# Substitutions in a nanobody against an ASCH domain-containing protein from Bacillota

Target sequence: MMKHEMKLNNGPFKNIKNGTKTIELRLNDEKRQLLKIKDLIEFTNRETLEQLLVEIENLYHYPSFEELYKHFDKVAMGYKEDEGADPKDMEEYYSKEEQEKYGVLGIEIKKVR

Starting nanobody, numbered sequentially: QVQLVESGGGLVQAGDSLRLSCAASGRTFSIAVMGWFRQAPGKERERVASILLSSGSTDYADSVKGRFTISRDNAKRTLYLQMNTLKPEDTAVYYCAALTDDNDLYWGQGTQVTVSS

Here is the predicted structure of the unmutated complex.
Amino acid sequence: MMKHEMKLNNGPFKNIKNGTKTIELRLNDEKRQLLKIKDLIEFTNRETLEQLLVEIENLYHYPSFEELYKHFDKVAMGYKEDEGADPKDMEEYYSKEEQEKYGVLGIEIKKVR
Amino acid sequence: QVQLVESGGGLVQAGDSLRLSCAASGRTFSIAVMGWFRQAPGKERERVASILLSSGSTDYADSVKGRFTISRDNAKRTLYLQMNTLKPEDTAVYYCAALTDDNDLYWGQGTQVTVSS
Repeated sequence: MMKHEMKLNNGPFKNIKNGTKTIELRLNDEKRQLLKIKDLIEFTNRETLEQLLVEIENLYHYPSFEELYKHFDKVAMGYKEDEGADPKDMEEYYSKEEQEKYGVLGIEIKKVR
Repeated sequence: QVQLVESGGGLVQAGDSLRLSCAASGRTFSIAVMGWFRQAPGKERERVASILLSSGSTDYADSVKGRFTISRDNAKRTLYLQMNTLKPEDTAVYYCAALTDDNDLYWGQGTQVTVSS
């Protein structure tokens, strides 16, 4: 069991803290390829430095966020109920070229109590 | 690369005040947010206070709100934690932390604060 460190913007951080977001979305880059089920993730809030500990329940691999979005509820991914979920939103963080190179990862998480 | 060095810890009595300092060196212009954490024996590290350098906005853990004040001296590249009305439960190693624009999190070595009743 390993503990991984990741950063989050304030919005996603709060959604994980309040329990509405259970799927974190990442590029399956070299660092994420080290993730294993039952490992811990310590998230740090990029604005407040507040930290939150979660456990990885599952890891889901897809070739792109376009494909990944077909498999998860938008609220679980961090969208609001009245918000449209568009996989192109992830291109702000991860280009289509990066997605093609590495693939993408849905990380299912549960807060540690 | 950022280096952080804390100072100002010590042994004090309940009700006393203490001021911690954190000197930052290296690529300090890349720092976006600084803060103080603490870790008591057998407990998880917890964030105590933070300051966002762009705006000066501060945030505090509920357990220290109203008693502790985070501040920064821009000219000296120094972060401070003013700790007033200290309680035995404030006993911990206190760490300075800095998060850069590149999402690298840096830690100091820590300074011991012990509050006797």

All structures and effects on binding described here were computed rather than measured.

## L52R

The first candidate changed the binder's Leu52, a CDR2 residue that only grazed the target's Glu47. Predicted binding was reduced, so the starting design remained the incumbent, the best design so far.

The nanobody adopted a different pose, with Arg52 forming a salt bridge to the target's Asp39, a hydrogen bond to the Leu34 backbone and a contact with Lys36. These gains apparently did not make up for leaving the original arrangement.

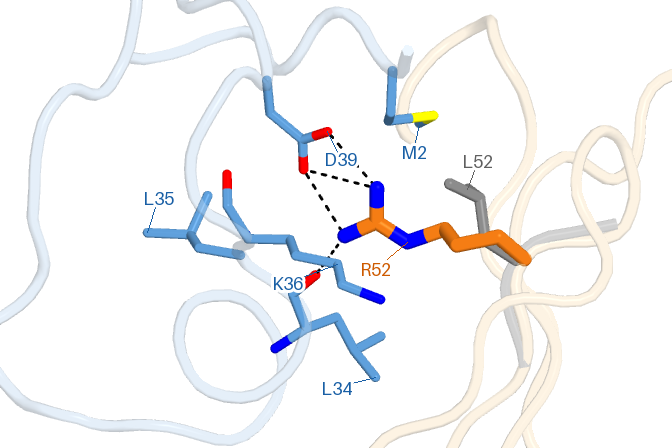
L52R near target Leu34, Lys36 and Asp39, with the designs superimposed, the old side chain gray, the new one orange and target residues blue. Dashes in these pictures mark polar contacts in a single prediction; only those that persist from model to model count as bonds in the text.

## S30N

Ser30, in the binder's CDR1, had no lasting contact with the target. With asparagine there, the modelled interaction got stronger, and this candidate became the incumbent.

Asn30 made no consistent contact either, so the contacts do not explain the gain.

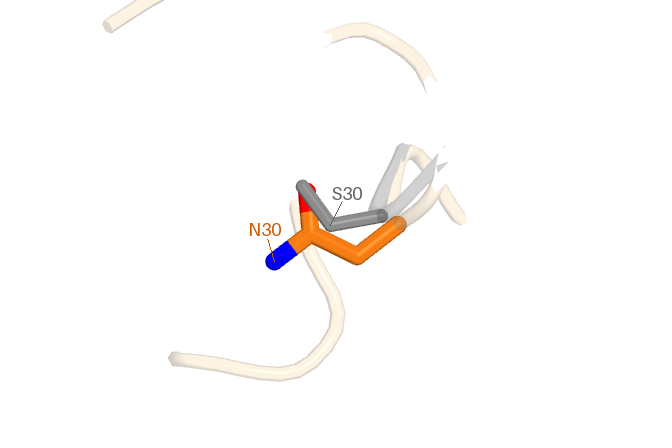
S30N, with no target residue close enough to be drawn.

## G35P

The binder's Gly35, at the end of CDR1, lightly touched the target's Leu49. Proline was predicted to destabilize the complex severely and was discarded.

No reliable pose emerged. Proline restricts the backbone and lacks an amide hydrogen, so it may have distorted the strand that presents the binder's Val33 and Phe37 to Leu49.

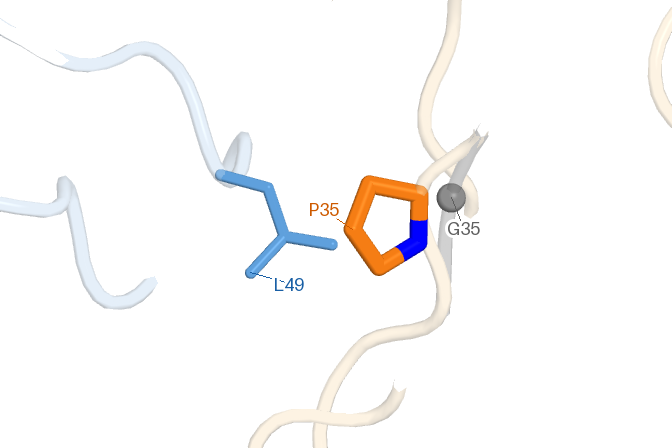
G35P beside target Leu49, with the variant laid onto the incumbent's pose.

## L99S

In CDR3, the binder's Leu99 rested against the target's Lys7, Arg46 and Leu49. The serine candidate was expected to be a weaker binder, and leucine stayed.

Ser99 hydrogen-bonded to Lys7 but lost the packing. Lysine and arginine have long hydrocarbon stems that can form a greasy surface with a neighboring leucine, and a polar contact probably only partly replaced the benefit of covering it.

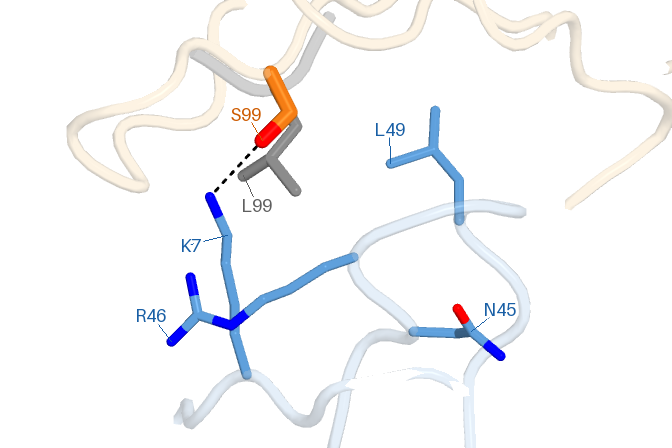
L99S with target Lys7, Asn45, Arg46 and Leu49.

## S50L

The binder's Ser50, in CDR2, hydrogen-bonded to the backbone of the target's Thr48 and lay against Thr48 and Leu49. Leucine was predicted to be strongly deleterious, leaving the incumbent in place.

The candidate could not be placed confidently on the target. Leucine adds bulk and has no hydroxyl, and either difference could matter so close to the target's backbone.

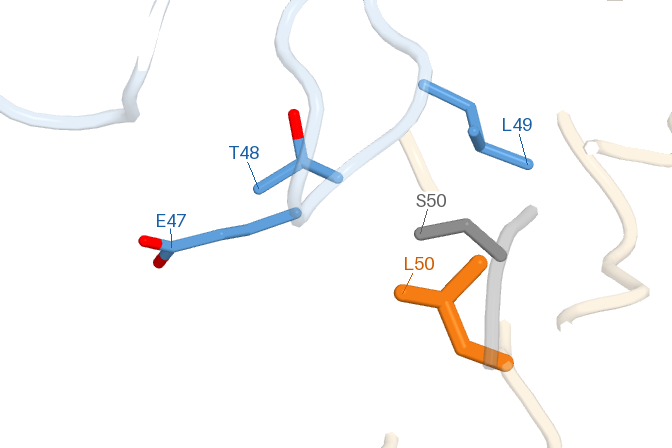
S50L with target Glu47, Thr48 and Leu49.

## L99F

Phenylalanine replaced the binder's Leu99 at its contact with the target's Lys7, Arg46 and Leu49. The modelled interaction got much weaker, and the substitution was dropped.

The pose became uncertain. Hydrophobicity alone was apparently insufficient, perhaps because a broad, rigid ring could not fit where leucine did.

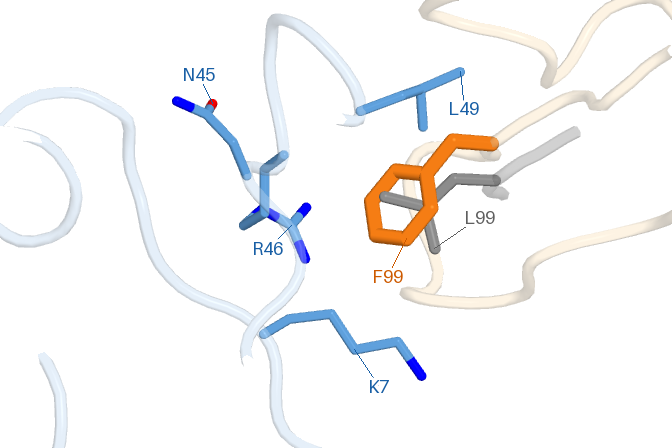
L99F with target Lys7, Asn45, Arg46 and Leu49.

## S50N

This candidate exchanged the binder's Ser50, hydrogen-bonded to the target's Thr48 backbone, for asparagine. Predicted binding was sharply reduced, so serine was retained.

There was no dependable pose. Asparagine can donate a hydrogen bond, but its larger amide probably could not reproduce the geometry of serine's hydroxyl.

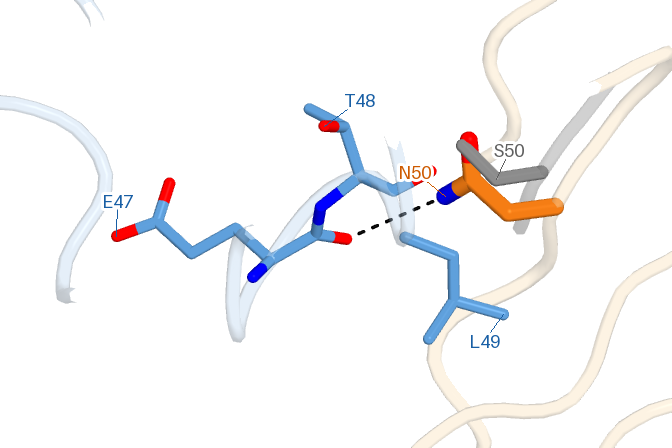
S50N with target Glu47, Thr48 and Leu49.

## L52F

The binder's Leu52, in marginal contact with the target's Glu47, became phenylalanine. This was predicted to destabilize the complex greatly, and the incumbent stood.

No convincing pose was found. Such a light contact does little to explain the loss, although phenylalanine and arginine are both larger than leucine, suggesting limited room.

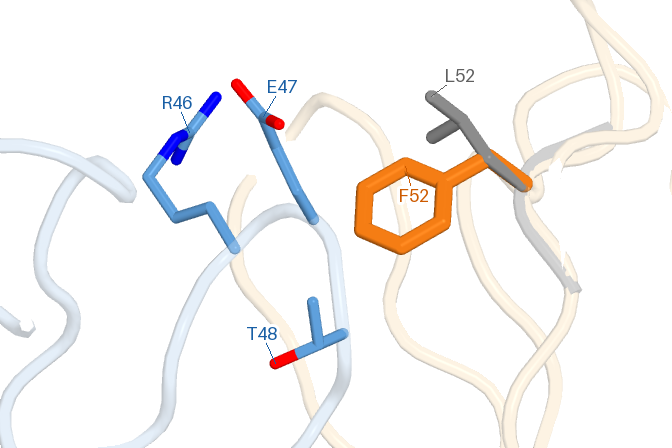
L52F near target Arg46, Glu47 and Thr48, with the variant laid onto the incumbent's pose.

## S50T

Threonine kept a hydroxyl at the binder's position 50, where serine met the target's Thr48 and Leu49, and added a methyl group. The candidate was expected to be a much weaker binder and was set aside.

Its placement on the target was unreliable. Even one methyl may have crowded the site or turned the hydroxyl away from the Thr48 backbone.

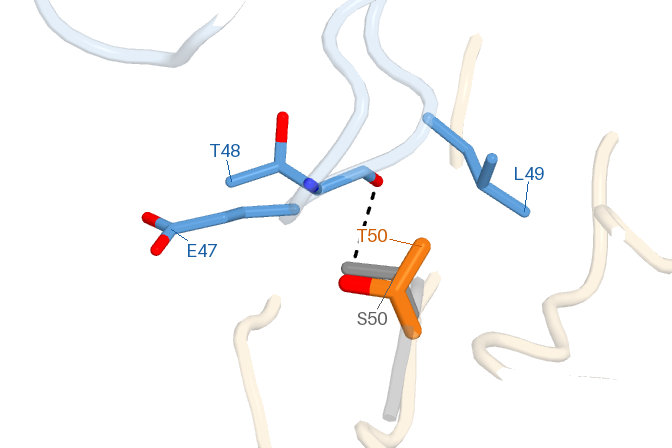
S50T with target Glu47, Thr48 and Leu49.

## L99V

Valine shortened the binder's Leu99, which lay against the target's Lys7, Arg46 and Leu49. The substitution was predicted to be highly deleterious and was not kept.

The binding geometry could not be resolved with confidence. Valine branches closer to the backbone, so it probably lacked leucine's reach while offering no hydrogen bond like serine's in return.

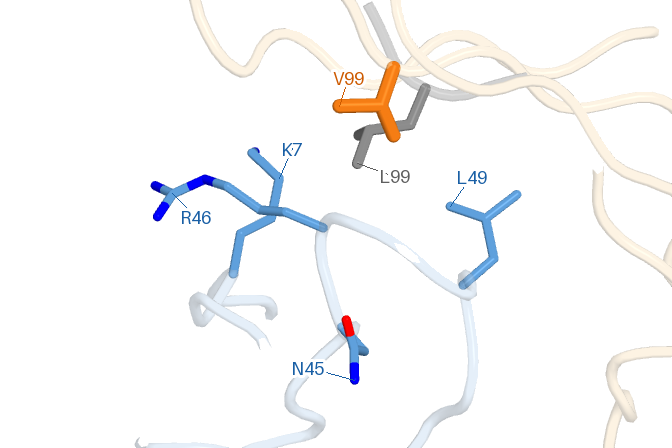
L99V with target Lys7, Asn45, Arg46 and Leu49.

## S50R

Arginine took the place of the binder's Ser50 beside the target's Thr48 and Leu49. The modelled interaction became far weaker, and the incumbent was unchanged.

No trustworthy pose resulted. Although the target's Glu47 and Glu50 were nearby, a long, positively charged side chain probably could not fit this close contact.

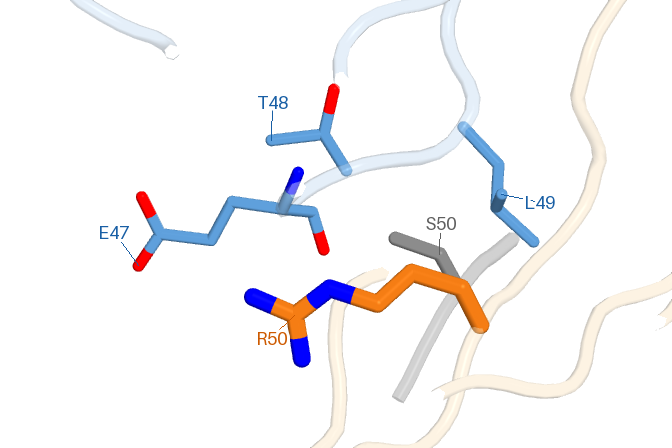
S50R with target Glu47, Thr48 and Leu49.

## S50G

Glycine removed the side chain of the binder's Ser50, which touched the target's Thr48 and Leu49. Predicted binding fell steeply, so serine again stayed.

The pose was once more uncertain. Glycine cannot crowd its neighbors, so bulk alone could not account for the results here. The position seemed to need both serine's small size and its precisely placed hydroxyl.

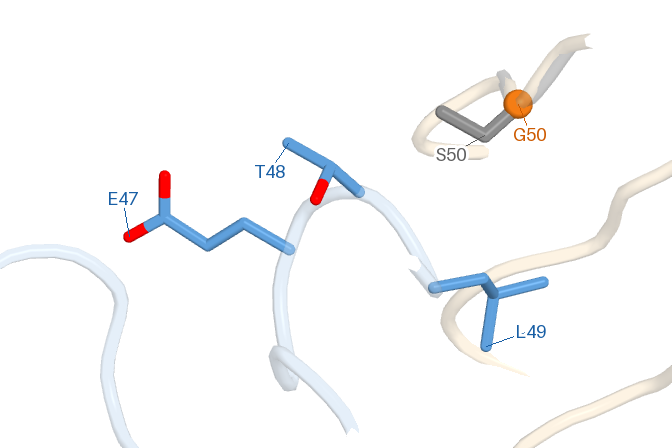
S50G near target Glu47, Thr48 and Leu49, with the variant laid onto the incumbent's pose.

## N103R

The binder's Asn103, in CDR3, packed against the target's Lys7, made a backbone hydrogen bond to it, and also hydrogen-bonded to Arg46. Arginine was predicted to destabilize the complex and was rejected.

Arg103 only brushed Lys7, and both hydrogen bonds were gone. Its positive charge was probably repelled by the two basic target residues.

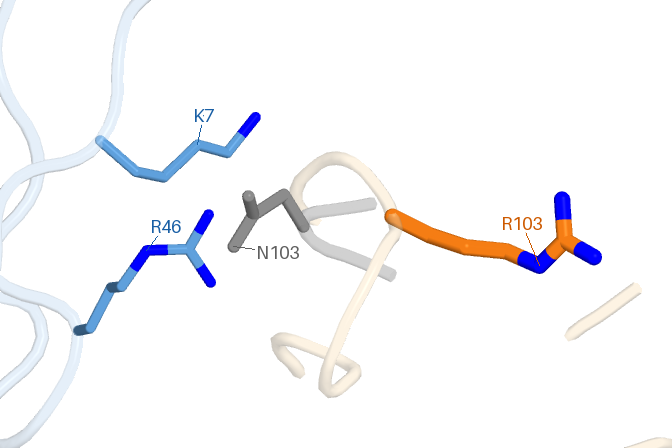
N103R with target Lys7 and Arg46.

## L52I

The binder's Leu52, just touching the target's Glu47, was changed to its isomer, isoleucine. The substitution was predicted to be about neutral, and the incumbent kept leucine.

Ile52 touched Glu47 just as lightly. Elsewhere, the binder's Glu44 gained a contact with the target's Arg113, without a clear benefit. Matching leucine's size and aliphatic character seemed sufficient at position 52.

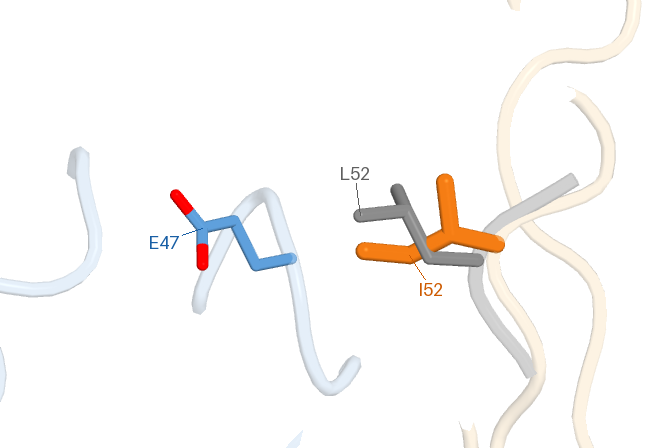
L52I beside target Glu47.

## N103D

Aspartate replaced the binder's Asn103, the partner of the target's Lys7 and Arg46. Predicted binding was greatly improved, and this candidate, which also carried S30N, became the incumbent.

Asp103 preserved the packing and backbone hydrogen bond with Lys7, while the hydrogen bond to Arg46 became a salt bridge. Aspartate has nearly the same shape as asparagine, so it probably added a complementary charge without disturbing the fit. The opposite result with arginine supported this reading.

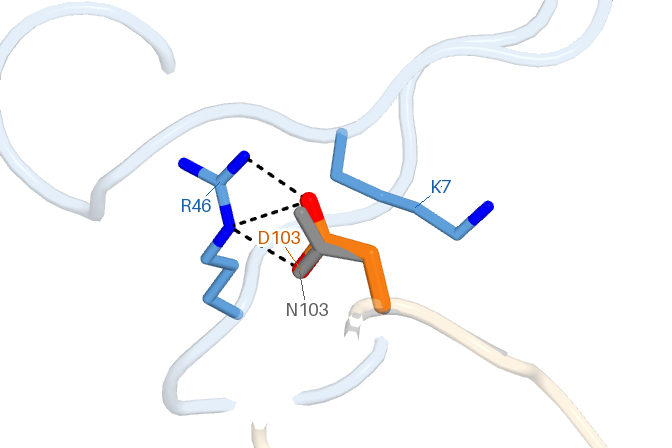
N103D with target Lys7 and Arg46.

## L99A

Alanine trimmed the binder's Leu99, still packed against the target's Lys7, Arg46 and Leu49, to a methyl group. The modelled interaction got much weaker, and the incumbent was retained.

Ala99 kept only a faint contact with Leu49. Like serine, it gave up leucine's packing, but it had no hydroxyl to compensate, which may explain the larger loss.

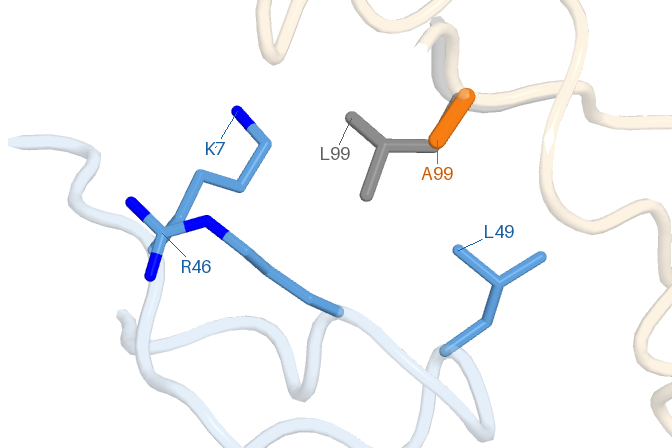
L99A with target Lys7, Arg46 and Leu49.

## The final design and what the predictions favor

The best design was S30N+N103D. It had a confidently modelled interface and was expected to be a much stronger binder than the starting nanobody.

Final sequence: QVQLVESGGGLVQAGDSLRLSCAASGRTFNIAVMGWFRQAPGKERERVASILLSSGSTDYADSVKGRFTISRDNAKRTLYLQMNTLKPEDTAVYYCAALTDDDDLYWGQGTQVTVSS

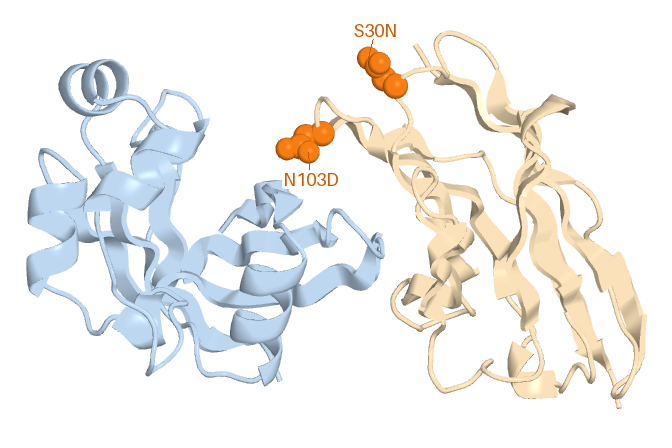
The whole final complex, with the target pale blue, the binder pale orange and the side chains that differ from the start as orange spheres.

The modelled interface centered on the target's Arg46–Thr48 loop and the strand residues Leu49 to Gln51, together with Lys7. The binder's Val33, Phe37, Arg47 and Leu99 surrounded the target's Leu49. In the framework, Arg47 also hydrogen-bonded to the target's Thr48 backbone, while Arg45 and Glu44 formed salt bridges with the target's Glu42 and Arg113, respectively. The binder's Asp59 touched Thr48 but sat near the like-charged Glu50. Of these binder residues, only Leu99 was varied.

The predictions favor a short acidic side chain at binder position 103, facing the target's Lys7 and Arg46. They favor leucine at 99 to cover the patch formed by those residues and Leu49, and serine at 50 to hydrogen-bond to the Thr48 backbone in a seemingly tight space. Leucine or isoleucine suits position 52, and asparagine is preferred to serine at 30 for reasons the contacts do not reveal.

They argue against positive charge at 103, proline at 35, bulkier side chains at 52, smaller or aromatic ones at 99, and every replacement tried for Ser50, even threonine.